# Side-chain replacements in a minibinder against acylphosphatase

The target was acylphosphatase from *Streptomyces coelicolor*.

Target sequence: MSEDVRLVAWVRGQVQGVGFRWFTRARALELGGMSGFALNLGDGRVQVVAEGPRERCEGLLEWLRGDDTPGRVDGVTEIWDTPRGGYEGFAIR

Starting binder sequence: MLEELEEVIRETRNSSKAERLQAIIEFLRREAAGSTNGPRLYAIIISILEEAEHEDVSDEDHQDLLRFILFYMKRMEAAQ

This is the structural model for those sequences.
Amino acid sequence: MSEDVRLVAWVRGQVQGVGFRWFTRARALELGGMSGFALNLGDGRVQVVAEGPRERCEGLLEWLRGDDTPGRVDGVTEIWDTPRGGYEGFAIR
Amino acid sequence: MLEELEEVIRETRNSSKAERLQAIIEFLRREAAGSTNGPRLYAIIISILEEAEHEDVSDEDHQDLLRFILFYMKRMEAAQ
């Protein structure tokens, strides 16, 4: 199989306690082909890690930056990396 | 549809988290069966609820899940 990519995104804003992680999971499952997680960080950000085909991960990132999310996204910082593996599905952490 | 979902959530306020999620799953299955809306999207949400029921998520994550479902259903109604 061709190589997947790893997206790591940090989402700032009013993104905790508003259903954001669950909606991120739903969107990731809707796009398909990705595994990873969405994690509430102690500083109020949400970290999103997704591994899969580049096109699918780019679609998820575009969604994170859009206006379809619950709450309010004030910004997204991302890095791209090689996959580490070991994820089953797309989890809430 | 949104009002009906809100009623299900209200009616189950004294139920366990699992009983509430099952009631919501049953509601969504009825909506999917009688709807021309994207049945795939209902299936995705139902699978998320079933996994959350199995995992026995925390009270905080449960409330966050309810906010997600209400938000999502509101957007689905608006898209019609």

All structures and effects on binding described here were computed predictions, not laboratory measurements.

## 1. Mutant D64I

Introduced into the starting design, D64I was predicted to impair binding severely. In binder helix 4, D64 had hydrogen-bonded to the target backbone at V18 and G19, formed a salt bridge with R21 and rested against G17 and W22. Isoleucine can make none of those polar interactions, which probably explained the loss, although the mutant could not be placed reliably on the target. The starting design remained the current lead.

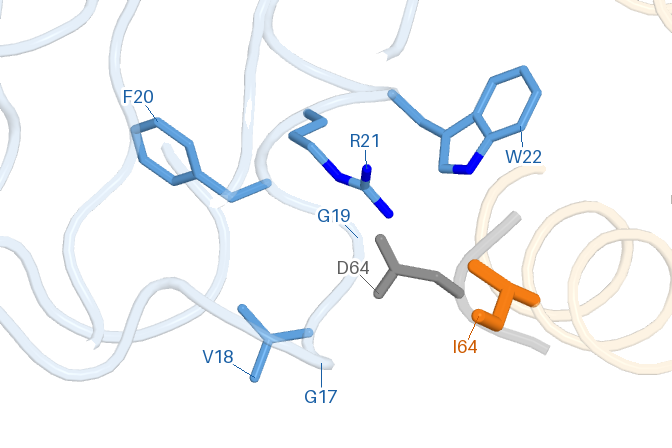
Binder replacement D64I, with the old side chain in gray, the new one in orange and target residues G17 to W22 in blue. In every panel, a dashed line is a polar contact in that particular model; some don't hold up in repeat predictions, and the text doesn't count them.

## 2. Mutant L65W

The computed verdict on L65W was strongly detrimental. L65, also in binder helix 4, had lain against target W22. No dependable arrangement emerged for the mutant complex, so the cause could only be inferred: a space suited to leucine may have been too small for an indole ring. Leucine was retained.

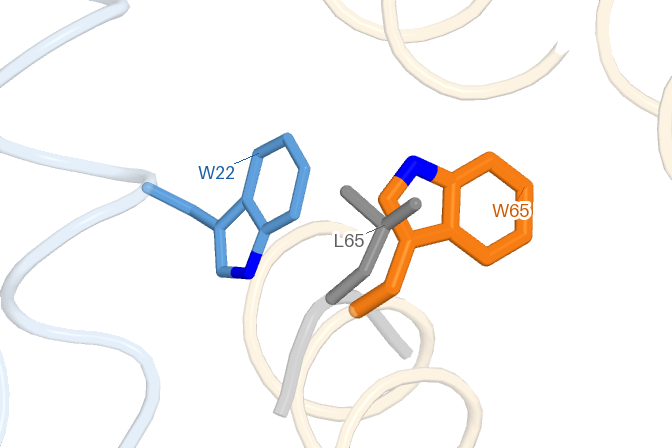
Binder replacement L65W beside target W22.

## 3. Mutant I44V/F71H

The model suggested that I44V and F71H together left affinity lower than before. In binder helix 3, valine preserved the contacts of I44 with target A26 and E30 and added L29. In helix 4, histidine kept the contacts of F71 with target F23 and P70, lost T69 and hydrogen-bonded to the V18 backbone. New hydrogen bonds also appeared elsewhere, yet a smaller hydrophobic surface may have outweighed them. Neither replacement could be blamed individually, and both were dropped.

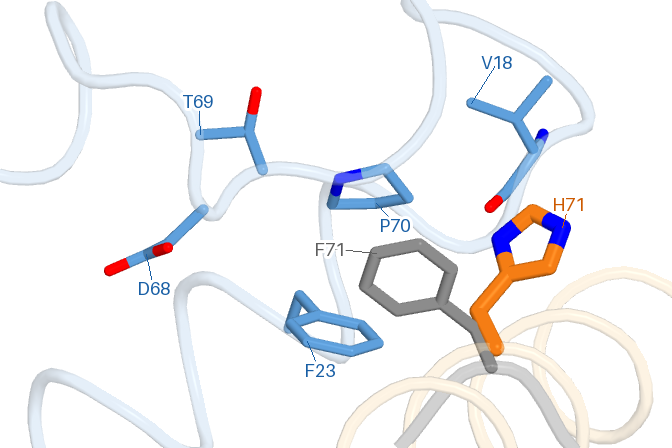
Binder replacement F71H among target V18, F23, D68, T69 and P70.

## 4. Mutant F68M

F68M was flagged as probably binding much more tightly than the current lead. In binder helix 4, phenylalanine had touched target G19, W22, F23 and A26, and methionine kept all but A26. Binder I48 gained contact with target R25, while binder A52 and V57 drew away from W22, and binder R75 from F23. These shifts did not readily explain so large a gain, though flexible methionine may have fitted the target's aromatic rings better. The mutant became the current lead.

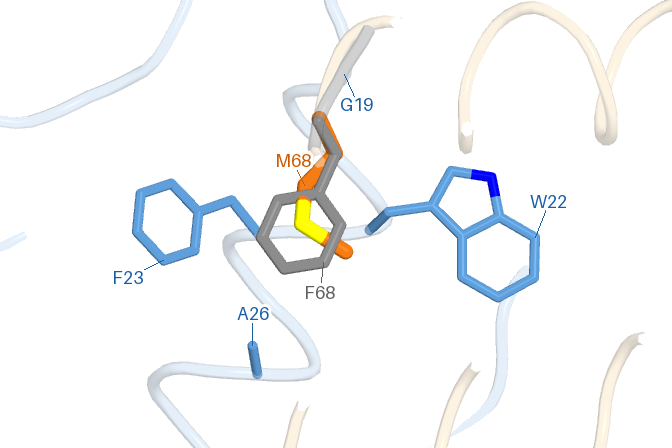
Binder replacement F68M with target G19, W22, F23 and A26.

## 5. Mutant R75Q

The binder was changed by R75Q, and predicted binding improved. In helix 4, arginine had formed a salt bridge with target D68, whereas glutamine lay against target F23. Binder R40 also settled against target E30. An exposed ion pair often contributes little because water competes for both charges, so the exchange may have cost little while improving the local fit. R75Q was carried forward.

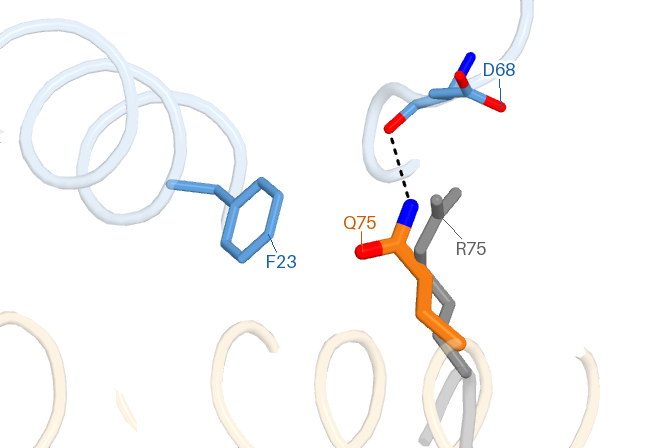
Binder replacement R75Q near target F23 and D68.

## 6. Mutant E6R

Swapped into the current lead, E6R did not appreciably alter modelled binding. Neither glutamate nor arginine at this helix 1 position made lasting contact with the target, which probably explained why charge reversal was tolerated. A contact between binder L41 and target E30 disappeared without evident cost. The replacement was not kept.

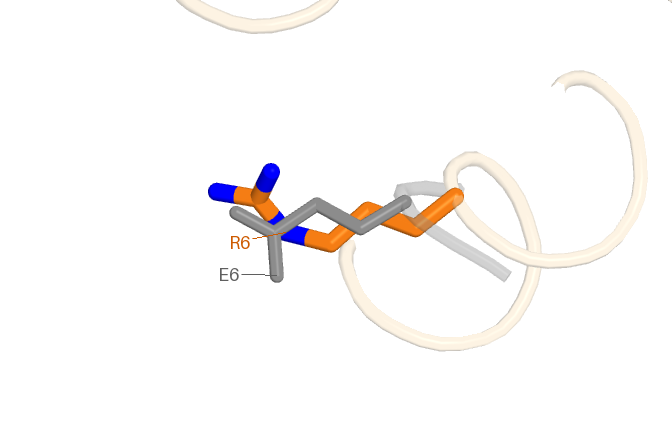
Binder replacement E6R, with no target residue near enough to be drawn.

## 7. Mutant D64G/F71H

The pairing of D64G with F71H, both in helix 4, was predicted to be highly detrimental. Glycine only grazed target G19 and W22, giving up the backbone hydrogen bonds and the R21 salt bridge. Histidine retained target F23 but lost T69 and P70. New contacts from binder E60 to target G17 evidently did not compensate. The result agreed with D64I in pointing to the carboxylate, although F71H or glycine's tendency to loosen helices could have contributed. Both were discarded.

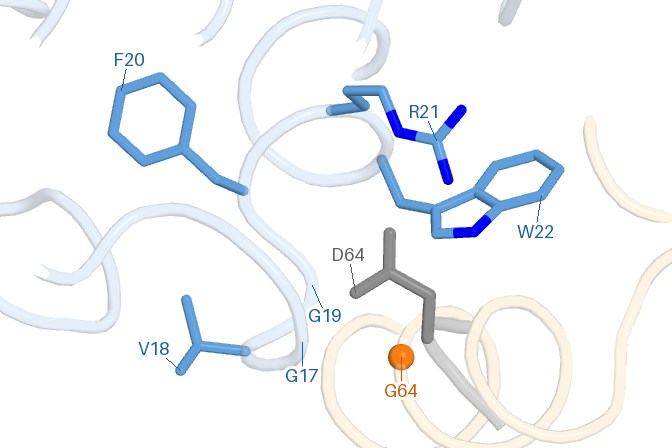
Binder replacement D64G facing target residues G17 to W22.

## 8. Mutant R40L

According to the model, R40L lowered affinity. From binder helix 3, arginine had lain along target E30 and donated a hydrogen bond to its backbone. Leucine, shorter and without a side-chain donor, scarcely reached that residue. The position appeared to reward length and a polar tip, and R40 stayed.

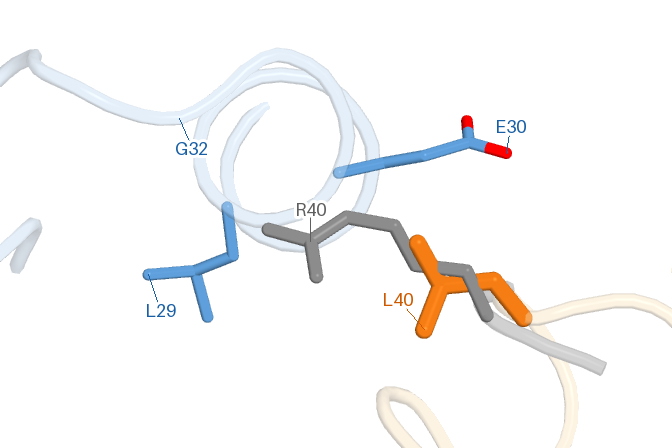
Binder replacement R40L with target L29, E30 and G32.

## 9. Mutant L41M

L41M emerged from the prediction as probably a little tighter than the current lead. Leucine in binder helix 3 had contacted target F23, A26 and E30, and methionine kept these while extending to R27. Its longer, unbranched chain may have followed the target helix more closely. L41M joined F68M and R75Q in the current lead.

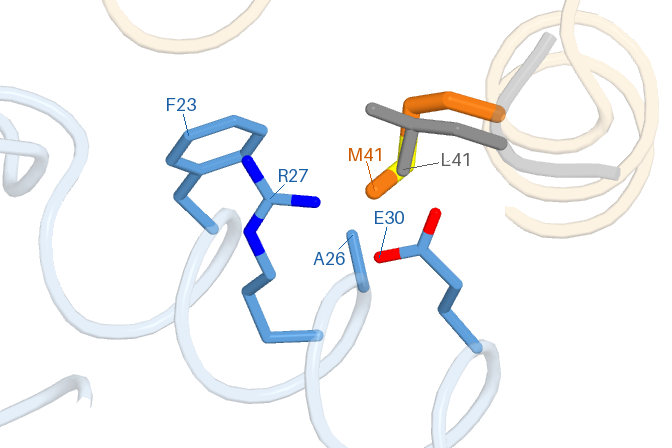
Binder replacement L41M against target F23, A26, R27 and E30.

## 10. Mutant R67F

The binder next received R67F, with no net effect on computed binding. Arginine in helix 4 had hydrogen-bonded to the backbone of target G17 and leaned on V18. Phenylalanine kept only the V18 contact, and binder M41 lost touch with target F23. Either the hydrogen bond was worth little or the ring's nonpolar contact made up for it. The current lead was unchanged.

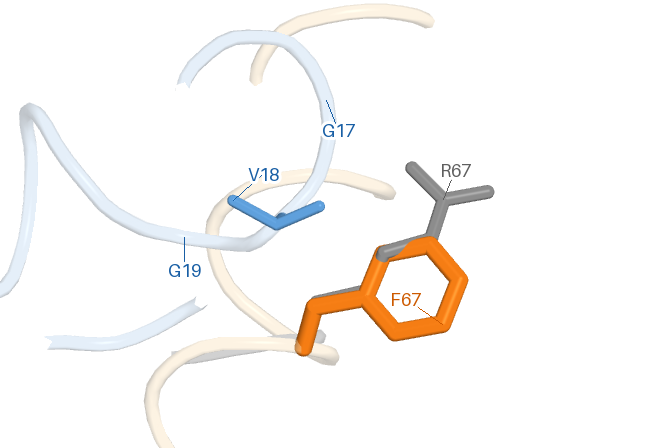
Binder replacement R67F beside target G17, V18 and G19.

## 11. Mutant I48F

Placed in the current lead, I48F weakened predicted binding. Both side chains reached from helix 3 to target W22, R25, A26 and L29. However, binder M41 lost its contacts with target F23, R27 and E30, even as binder Q75 gained one with F23. The bulkier ring may have propped helix 3 away from the target. Isoleucine was retained.

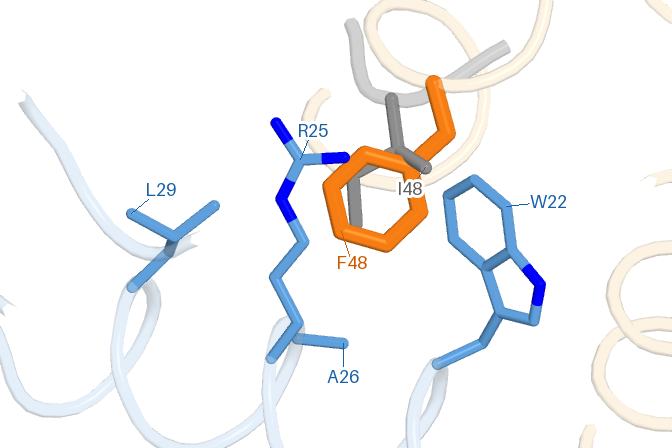
Binder replacement I48F among target W22, R25, A26 and L29.

## 12. Mutant D61Q

The prediction rated D61Q as inconsequential. The helix 4 residue lost its salt bridge with target R21 but kept its main-chain hydrogen bond to W22, and glutamine reached target I92 and hydrogen-bonded to its backbone. Meanwhile, binder E60 paired with R21, so a neighbouring acid may have covered for the missing charge. The replacement was not adopted.

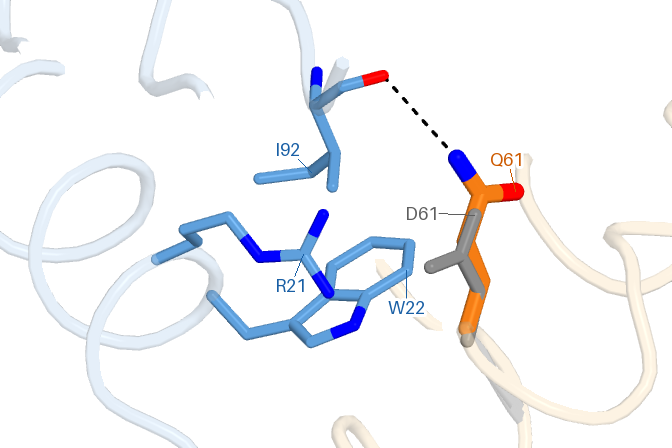
Binder replacement D61Q with target R21, W22 and I92.

## 13. Mutant R67K/Y72W

The model suggested that R67K and Y72W, both in helix 4, left affinity slightly higher than before. Lysine preserved arginine's hydrogen bond to target G17 and its contact with V18, while tryptophan met target F23 as tyrosine had. Binder R40 gained a hydrogen bond to the backbone of target L29, and binder M41 parted from F23. The contacts offered no clear explanation, and neither replacement could be credited alone. Both entered the current lead.

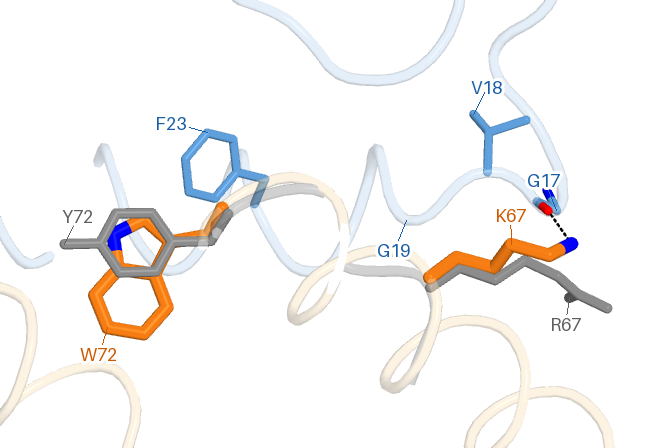
Binder replacements R67K and Y72W with target G17, V18, G19 and F23.

## 14. Mutant A52M

In predicted binding, A52M was probably indistinguishable from the current lead. Alanine in helix 3 had only brushed target W22, whereas methionine rested against it, but the hydrogen bond from binder R40 to target L29 was lost. The changes may have cancelled, or W22 may already have been adequately covered. Alanine stayed.

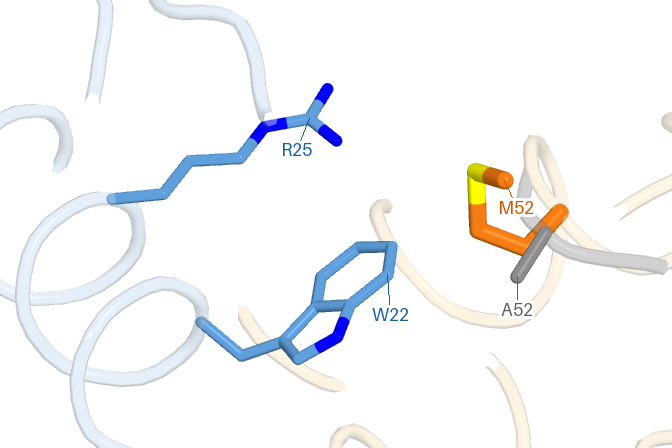
Binder replacement A52M near target W22 and R25.

## 15. Mutant Q75K

The binder was altered by Q75K, and no net change in modelled binding followed. In the current lead, this helix 4 glutamine touched target F23 and hydrogen-bonded to the backbone of target D68. Lysine formed a salt bridge with D68 instead but came close to the positive charge of target R27, so attraction and repulsion may have balanced. Glutamine was kept.

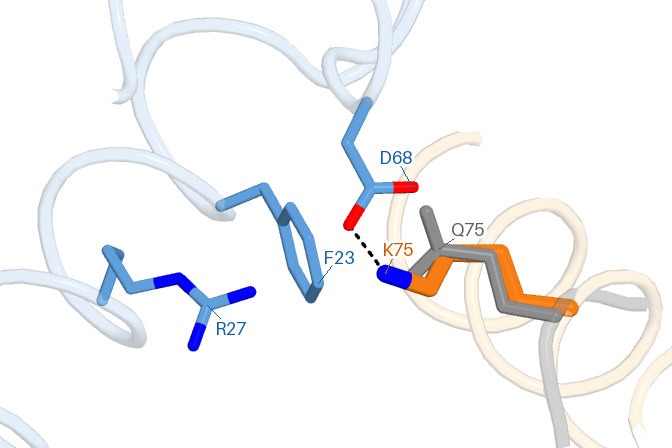
Binder replacement Q75K with target F23, R27 and D68.

## The resulting design and the target's preferences

The best design was mutant 13, which carried L41M, R67K, F68M, Y72W and R75Q. It was predicted to bind far better than the starting design, and its interface was modelled with confidence.

Final binder sequence: MLEELEEVIRETRNSSKAERLQAIIEFLRREAAGSTNGPRMYAIIISILEEAEHEDVSDEDHQDLLKMILFWMKQMEAAQ

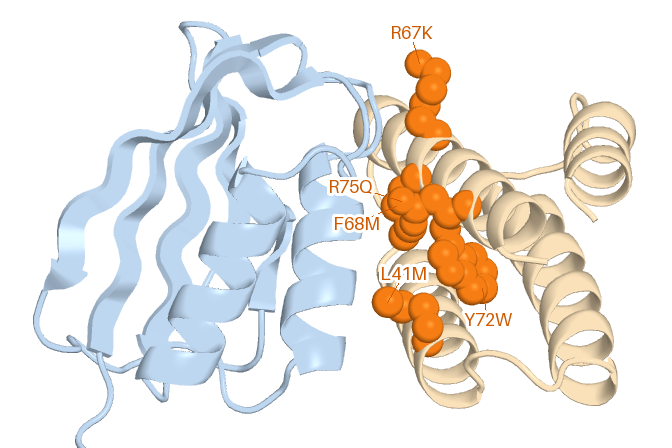
The whole final complex, with the target in pale blue, the binder in pale orange and side chains that differ from the start as orange spheres.

The predictions favored a binder whose helices 3 and 4 covered the target's helical face at W22, F23, A26 and L29 with well-fitted nonpolar side chains. Methionine was strongly preferred to phenylalanine at binder position 68 and slightly preferred to leucine at 41. Medium-sized aliphatic residues suited 48 and 65. Binder I44, F71 and W72 completed this surface, although they were varied only in combination with other positions.

Around that core, the predictions favored polar groups that reached the target backbone, above all binder D64, which engaged the loop at V18 and G19 as well as the charge of R21. A long hydrogen-bond donor suited binder position 40, and glutamine or lysine served at 75. Binder E51 paired with target R25 but was never varied, while binder positions 6, 52, 61 and 67 tolerated the replacements tried. The changes to avoid, on these predictions, were removing the carboxylate at 64, putting large rings at 48 or 65, exchanging R40 for a shorter nonpolar residue, and combining I44V with F71H.